Engineer: An aspartate sits in a loop at an otherwise mostly helical site on the Hpt domain-containing protein from Aureimonas ureilytica. That is the target, and the binder is a nanobody, numbered sequentially along its chain.

Target: MKMSSCSQDLPVFDRTILLTNCGGDETLVGEIEGLLLAQLSVARRSLREVAPDERMGIAHALKGTARSCGALRLGDLAARLEGEPEAEENVASVTEAILSLEETLRADLACVTGAG

Starting nanobody: QVQLVESGGGSVQAGGSLRLSCAASGKNLDFYVFGWFRQAPGKEREGVAALIPIFLETYYADSVKGRFTVSLDNAKNTVYLQMNSLKPEDTALYYCAAGRIRKRGILDPGEADYWGQGTQVTVSA

Predicted complex (target, then binder):
Amino acid sequence: MKMSSCSQDLPVFDRTILLTNCGGDETLVGEIEGLLLAQLSVARRSLREVAPDERMGIAHALKGTARSCGALRLGDLAARLEGEPEAEENVASVTEAILSLEETLRADLACVTGAG
Amino acid sequence: QVQLVESGGGSVQAGGSLRLSCAASGKNLDFYVFGWFRQAPGKEREGVAALIPIFLETYYADSVKGRFTVSLDNAKNTVYLQMNSLKPEDTALYYCAAGRIRKRGILDPGEADYWGQGTQVTVSA
């Protein structure tokens, strides 16, 4: 087991955290996942194009949302981007984490809703 | 499971300011929409502002945009409504409410699961 401080050791998506924070309500889980996907899409498209001050604000929001939803890897990387918003490697790391999370959420949302 | 207690109401002259507080207690508060509503005598209760902590988003009714600001103090689990440039038409009983997230936007009164007792705001000419 690796030491816990490295972002690569953090899960892309710990569904148990989200479900617990939703009080066990699977319908609410799906609603939050859909809303999160919308936020992630906007962030992914804008992070490289905005000024560092706006980038810092986006990172701050992503950090909080990601940690509350169980996206611990994105949360940690967003915290790094918030602290160093001019560092292009932090933008790249957050963008990659967003893409991984989007894939995971889309798969989970399809299972949760089950409907068609 | 969520309890909401408002405070900070009172009387003020037009142009003045008040800050309302809504102390929230309960679990998983980040996953609620917090809303401020108001009801003037003889009128329907209307949504004034909303805060969605998990997304750090705020929403306002057109009648209060630019004058009112909703915010959250995470350490105190308290939602605030800062009301500036108050007008006599802002006179109402103000309620804090909370409901589960269903969409982005001002909380629908029918989807509010928890309500505070209300605090009176009176703005005199």

Analyst: Every structure and binding effect here is computed, not measured.

Engineer: What is the effect of mutating the nanobody with I54Y, R100F and R102N?

Analyst: Unfavourable: predicted binding suffers, and no reliable pose emerges. Originally, Ile54 in CDR2 lies against target Thr65, Ser68 and Cys69, while CDR3's Arg100 and Arg102 pair with target Asp25 and Glu31. Removing both positive charges may contribute.

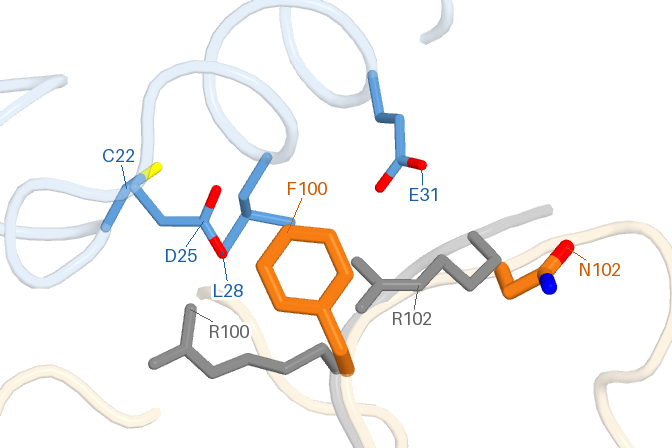
R100F and R102N overlaid on the earlier pose near Asp25 and Glu31, with old side chains gray, new ones orange and target residues blue. In every panel, a dashed line is a polar contact in that particular model; the text goes by what most predictions agree on, which may be fewer bonds.

Engineer: Will F55H, L56I and R104W together bind worse?

Analyst: Yes, worse by prediction, with an uncertain pose. The original Phe55 rests on target Leu35, Gln39 and Thr65, Leu56 meets target Ala61, and Arg104 grazes the site. Polar histidine may suit the leucine poorly.

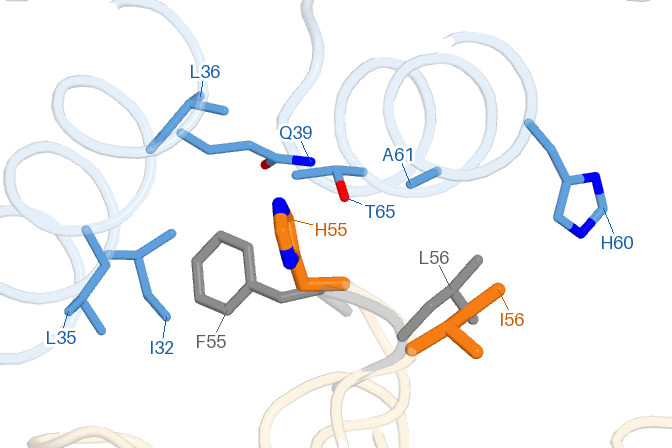
F55H and L56I overlaid on the earlier pose near target Leu35, Gln39 and Ala61.

Engineer: How would you summarise I101R?

Analyst: Reduced predicted binding, without a settled pose. Ile101 covers target Ile32 and Leu35, a greasy surface that probably cannot compensate for burying a charge.

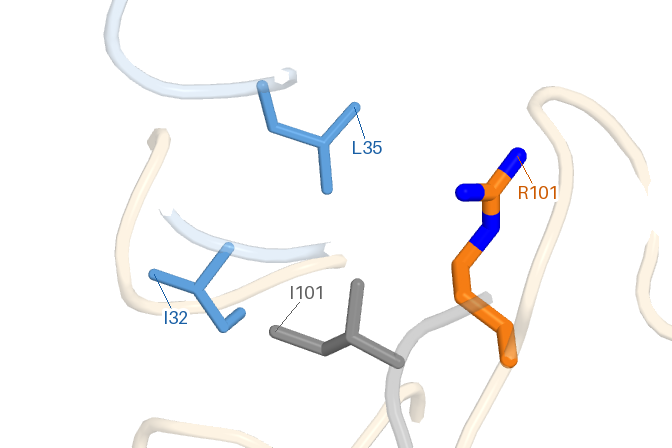
I101R beside target Ile32 and Leu35.

Engineer: What do F31W, F55H and I101Y do?

Analyst: Predicted binding suffers greatly, and no pose is dependable. CDR1's Phe31 nestles among target Leu18, Asn21, Cys22, Ile32, Ser68 and Cys69. Tryptophan may crowd that pocket, though two other hydrophobic contacts change too.

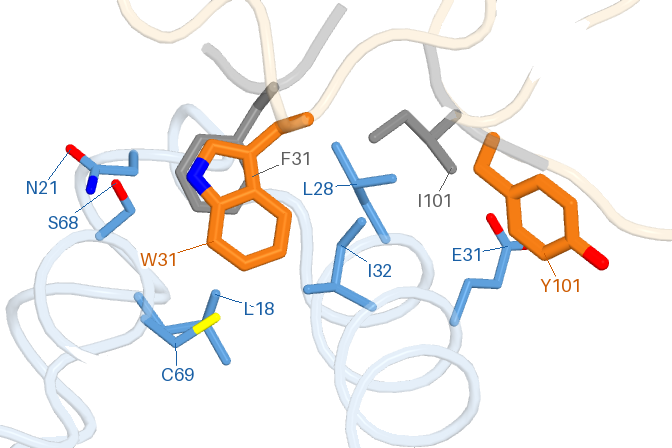
F31W and I101Y near target Leu18, Asn21 and Ile32.

Engineer: Is D108Q going to bind worse?

Analyst: No, it is predicted to bind better and becomes the current lead. Neither side chain at this CDR3 position holds a steady target contact, so contacts don't explain the gain.

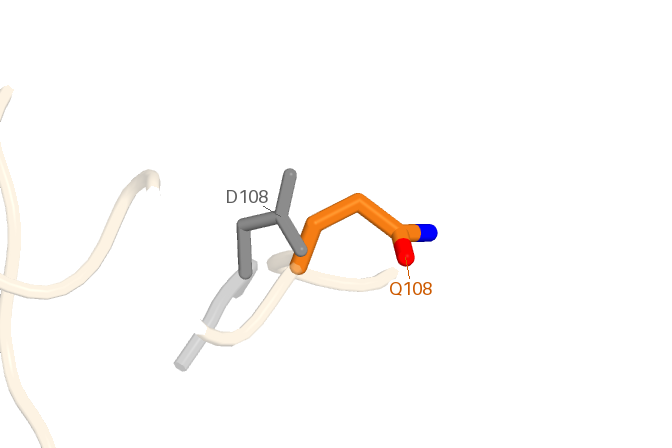
D108Q, with no target residue close enough to draw.

Engineer: What follows from adding R100D?

Analyst: Sharply reduced predicted binding. Arg100 pairs with target Asp25 and leans on target Leu28, whereas aspartate only brushes the leucine. The pose shifts, and Arg102 loses its salt bridge to target Glu31. Repulsion between acids is the likely cause.

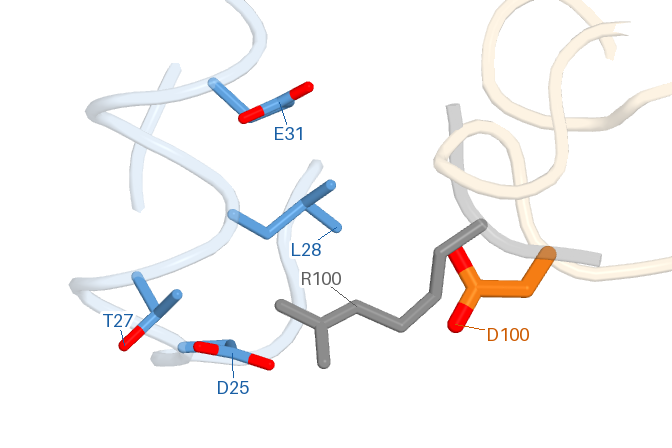
R100D near target Asp25, Leu28 and Glu31.

Engineer: How does R104E affect binding?

Analyst: Very unfavourably in the prediction, leaving no reliable pose. In the current lead, Arg104 lies on target Leu35 and donates a hydrogen bond to its backbone. Glutamate cannot donate that bond and probably suits the nonpolar surface poorly.

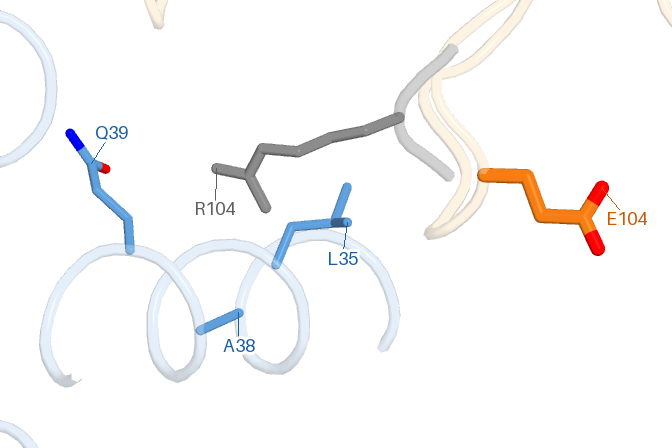
R104E overlaid on the earlier pose near target Leu35, Ala38 and Gln39.

Engineer: Does combining F55V, L56G and I101T weaken binding?

Analyst: Yes, greatly, by prediction, and the pose is unresolved. The original residues cover target Ile32, Leu35, Leu36, Ala61 and Thr65. Shrinking all three plausibly removes too much hydrophobic contact.

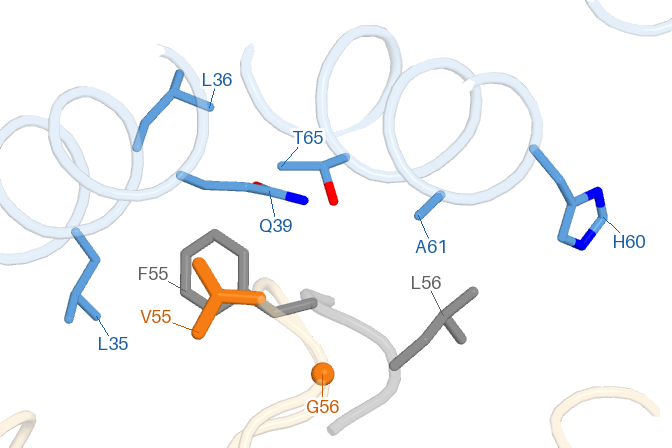
F55V and L56G near target Leu35, Leu36 and Ala61.

Engineer: What is the consequence of F31H?

Analyst: Much weaker predicted binding, with no trustworthy pose. Histidine keeps a ring but brings polar nitrogens to where Phe31 meets target Leu18, Cys22 and Ile32. The pocket seems to need more than aromaticity.

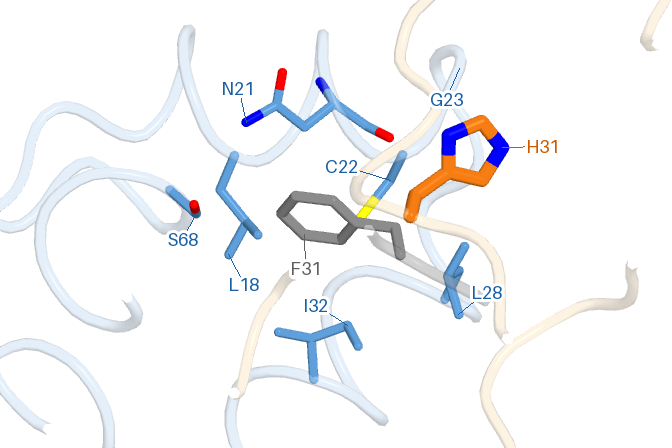
F31H among target Leu18, Asn21, Cys22 and Ile32.

Engineer: How would you characterise I101P, K103R and R104F?

Analyst: Favourable: predicted binding improves, and the current lead takes all three. Pro101 keeps target Leu35 and exchanges target Ile32 for Leu28. Position 103 still only skims Leu35. Phe104 gives up arginine's hydrogen bond but lies on target Leu35 and Ala38. Elsewhere, Phe55 reaches target Ile32 and Arg100 reaches target Glu31. Better nonpolar packing or a stiffer loop may help, but no mutation is isolated.

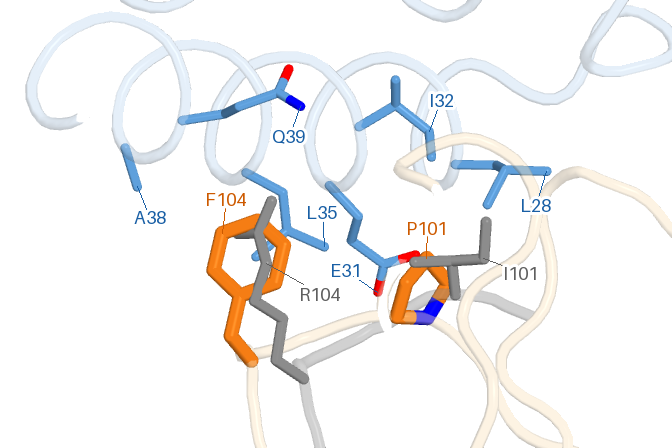
I101P and R104F near target Leu28, Leu35 and Ala38.

Engineer: Will I54V bind worse?

Analyst: No, better by prediction, so it joins the current lead. Valine keeps the backbone hydrogen bond to target Thr65 and drops the contact with target Ser68, while Phe31 gains target Cys69. The smaller side chain may let that ring settle.

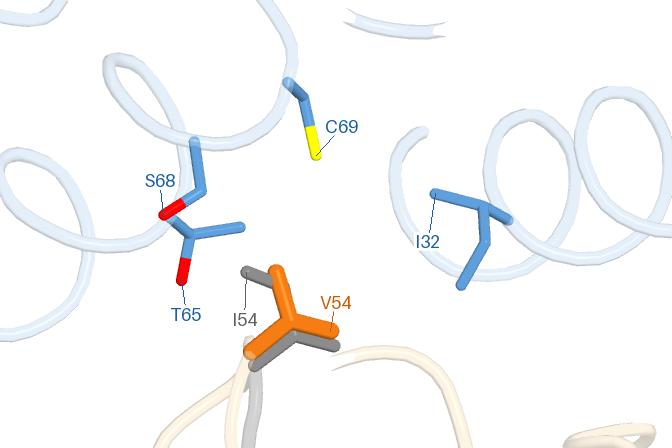
I54V near target Thr65, Ser68 and Cys69.

Engineer: What is the upshot of V33S?

Analyst: Greatly reduced predicted binding. Neither residue at this CDR1 position steadily touches the target, so contacts offer no explanation. Valine might support the binding loops.

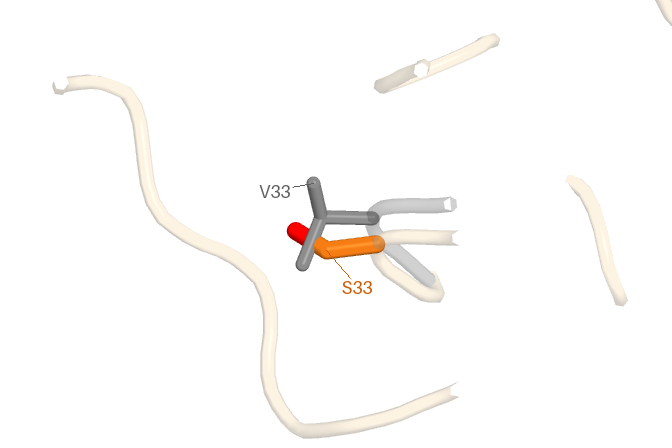
V33S, with no target residue within drawing range.

Engineer: What effect do N28I, F31L and R100N have?

Analyst: Predicted binding suffers badly, and the pose is uncertain. The mutations remove Asn28's hydrogen bond to the target Asn21 backbone, Phe31's ring, and Arg100's salt bridges to target Asp25 and Glu31. Their shares cannot be separated.

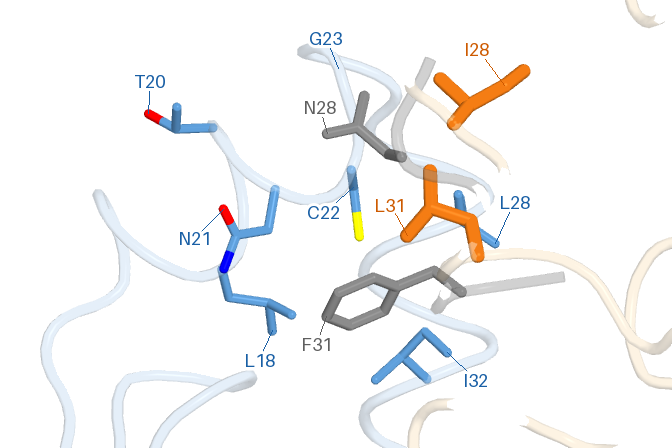
F31L and N28I overlaid on the earlier pose near target Leu18, Asn21 and Cys22.

Engineer: Is F55W going to bind worse?

Analyst: Yes, far worse in the prediction. Tryptophan keeps phenylalanine's contacts with target Ile32, Leu35, Leu36 and Thr65 and hydrogen-bonds to target Gln39. However, Asn28 and Val54 lose their hydrogen bonds to target Asn21 and Thr65, suggesting that the larger ring displaces the loops.

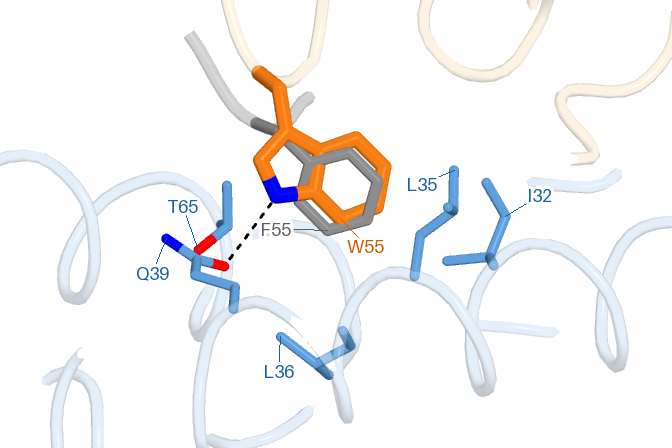
F55W near target Leu35, Leu36, Gln39 and Thr65.

Engineer: How would you sum up F31S, F55R and L56F?

Analyst: Severely reduced predicted binding, with no credible pose. Serine probably leaves the pocket by target Leu18 unfilled, and arginine brings charge to target Leu35 and Leu36. The effect of more bulk by target Ala61 is unclear.

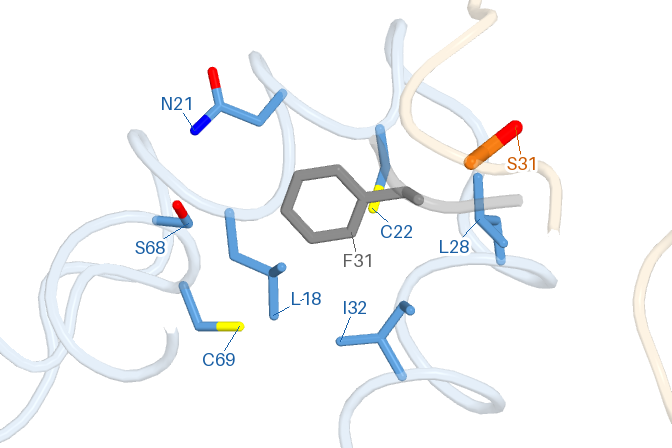
F31S overlaid on the earlier pose near target Leu18, Cys22 and Ile32.

Engineer: What do R100N, R103E and F104W do?

Analyst: They are unfavourable for predicted binding. Asn100 keeps target Leu28 and hydrogen-bonds to target Glu31, but both salt bridges disappear. Glu103 still grazes target Leu35 and Trp104 still rests on it, so lost positive charge is a plausible cause.

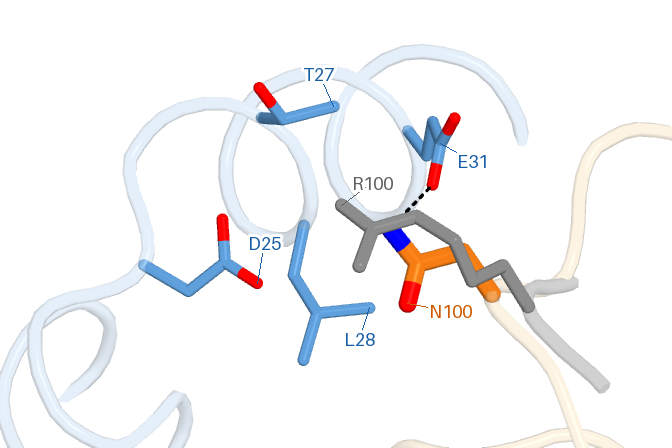
R100N near target Asp25, Leu28 and Glu31.

Engineer: Will N28G, D30N and L56G together bind worse?

Analyst: No, they are predicted to bind better and enter the current lead. Gly28 gives up the hydrogen bond to target Asn21, Gly56 loses target Ala61, and position 30 remains without steady contacts. The nanobody's Lys27, Phe31 and Pro101 gain target Gly23, Leu28 and Glu31 respectively, while Phe31 loses target Cys69 and Pro101 loses target Leu35. The loops may seat better, though no single mutation earns the credit.

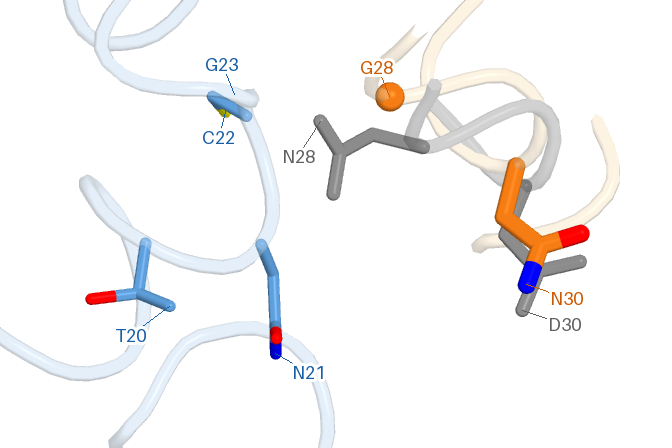
N28G and D30N near target Asn21, Cys22 and Gly23.

Engineer: Which design comes out best?

Analyst: The one from that round, carrying N28G, D30N, I54V, L56G, I101P, K103R, R104F and D108Q. Its predicted binding is far better than the start's, and its modelled interface is confident.

Final nanobody: QVQLVESGGGSVQAGGSLRLSCAASGKGLNFYVFGWFRQAPGKEREGVAALIPVFGETYYADSVKGRFTVSLDNAKNTVYLQMNSLKPEDTALYYCAAGRPRRFGILQPGEADYWGQGTQVTVSA

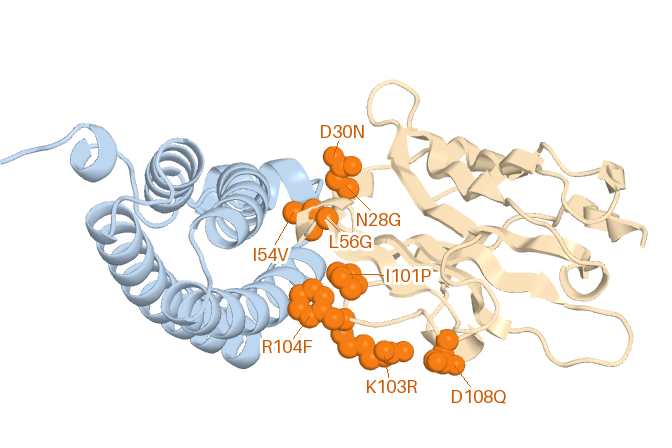
The final complex, with the target pale blue, the nanobody pale orange and side chains that differ from the start as orange spheres.

Engineer: What does this target want from a binder?

Analyst: The predictions favour two phenylalanines: Phe31 in the pocket by target Leu18, Cys22 and Ile32, and Phe55 over target Leu35 and Leu36. They also favour positively charged Arg100 bridging target Asp25 and Glu31, and a compact Val54 whose backbone bonds to target Thr65. Nonpolar Pro101 and Phe104 extend the contact across target Leu28 to Leu35, although their support comes from a combined change.

On the nanobody, they favour keeping Val33 and using Gln108, despite neither having steady target contacts. They argue against histidine at 31, serine at 33, tryptophan at 55, arginine at 101, and acids at 100 or 104.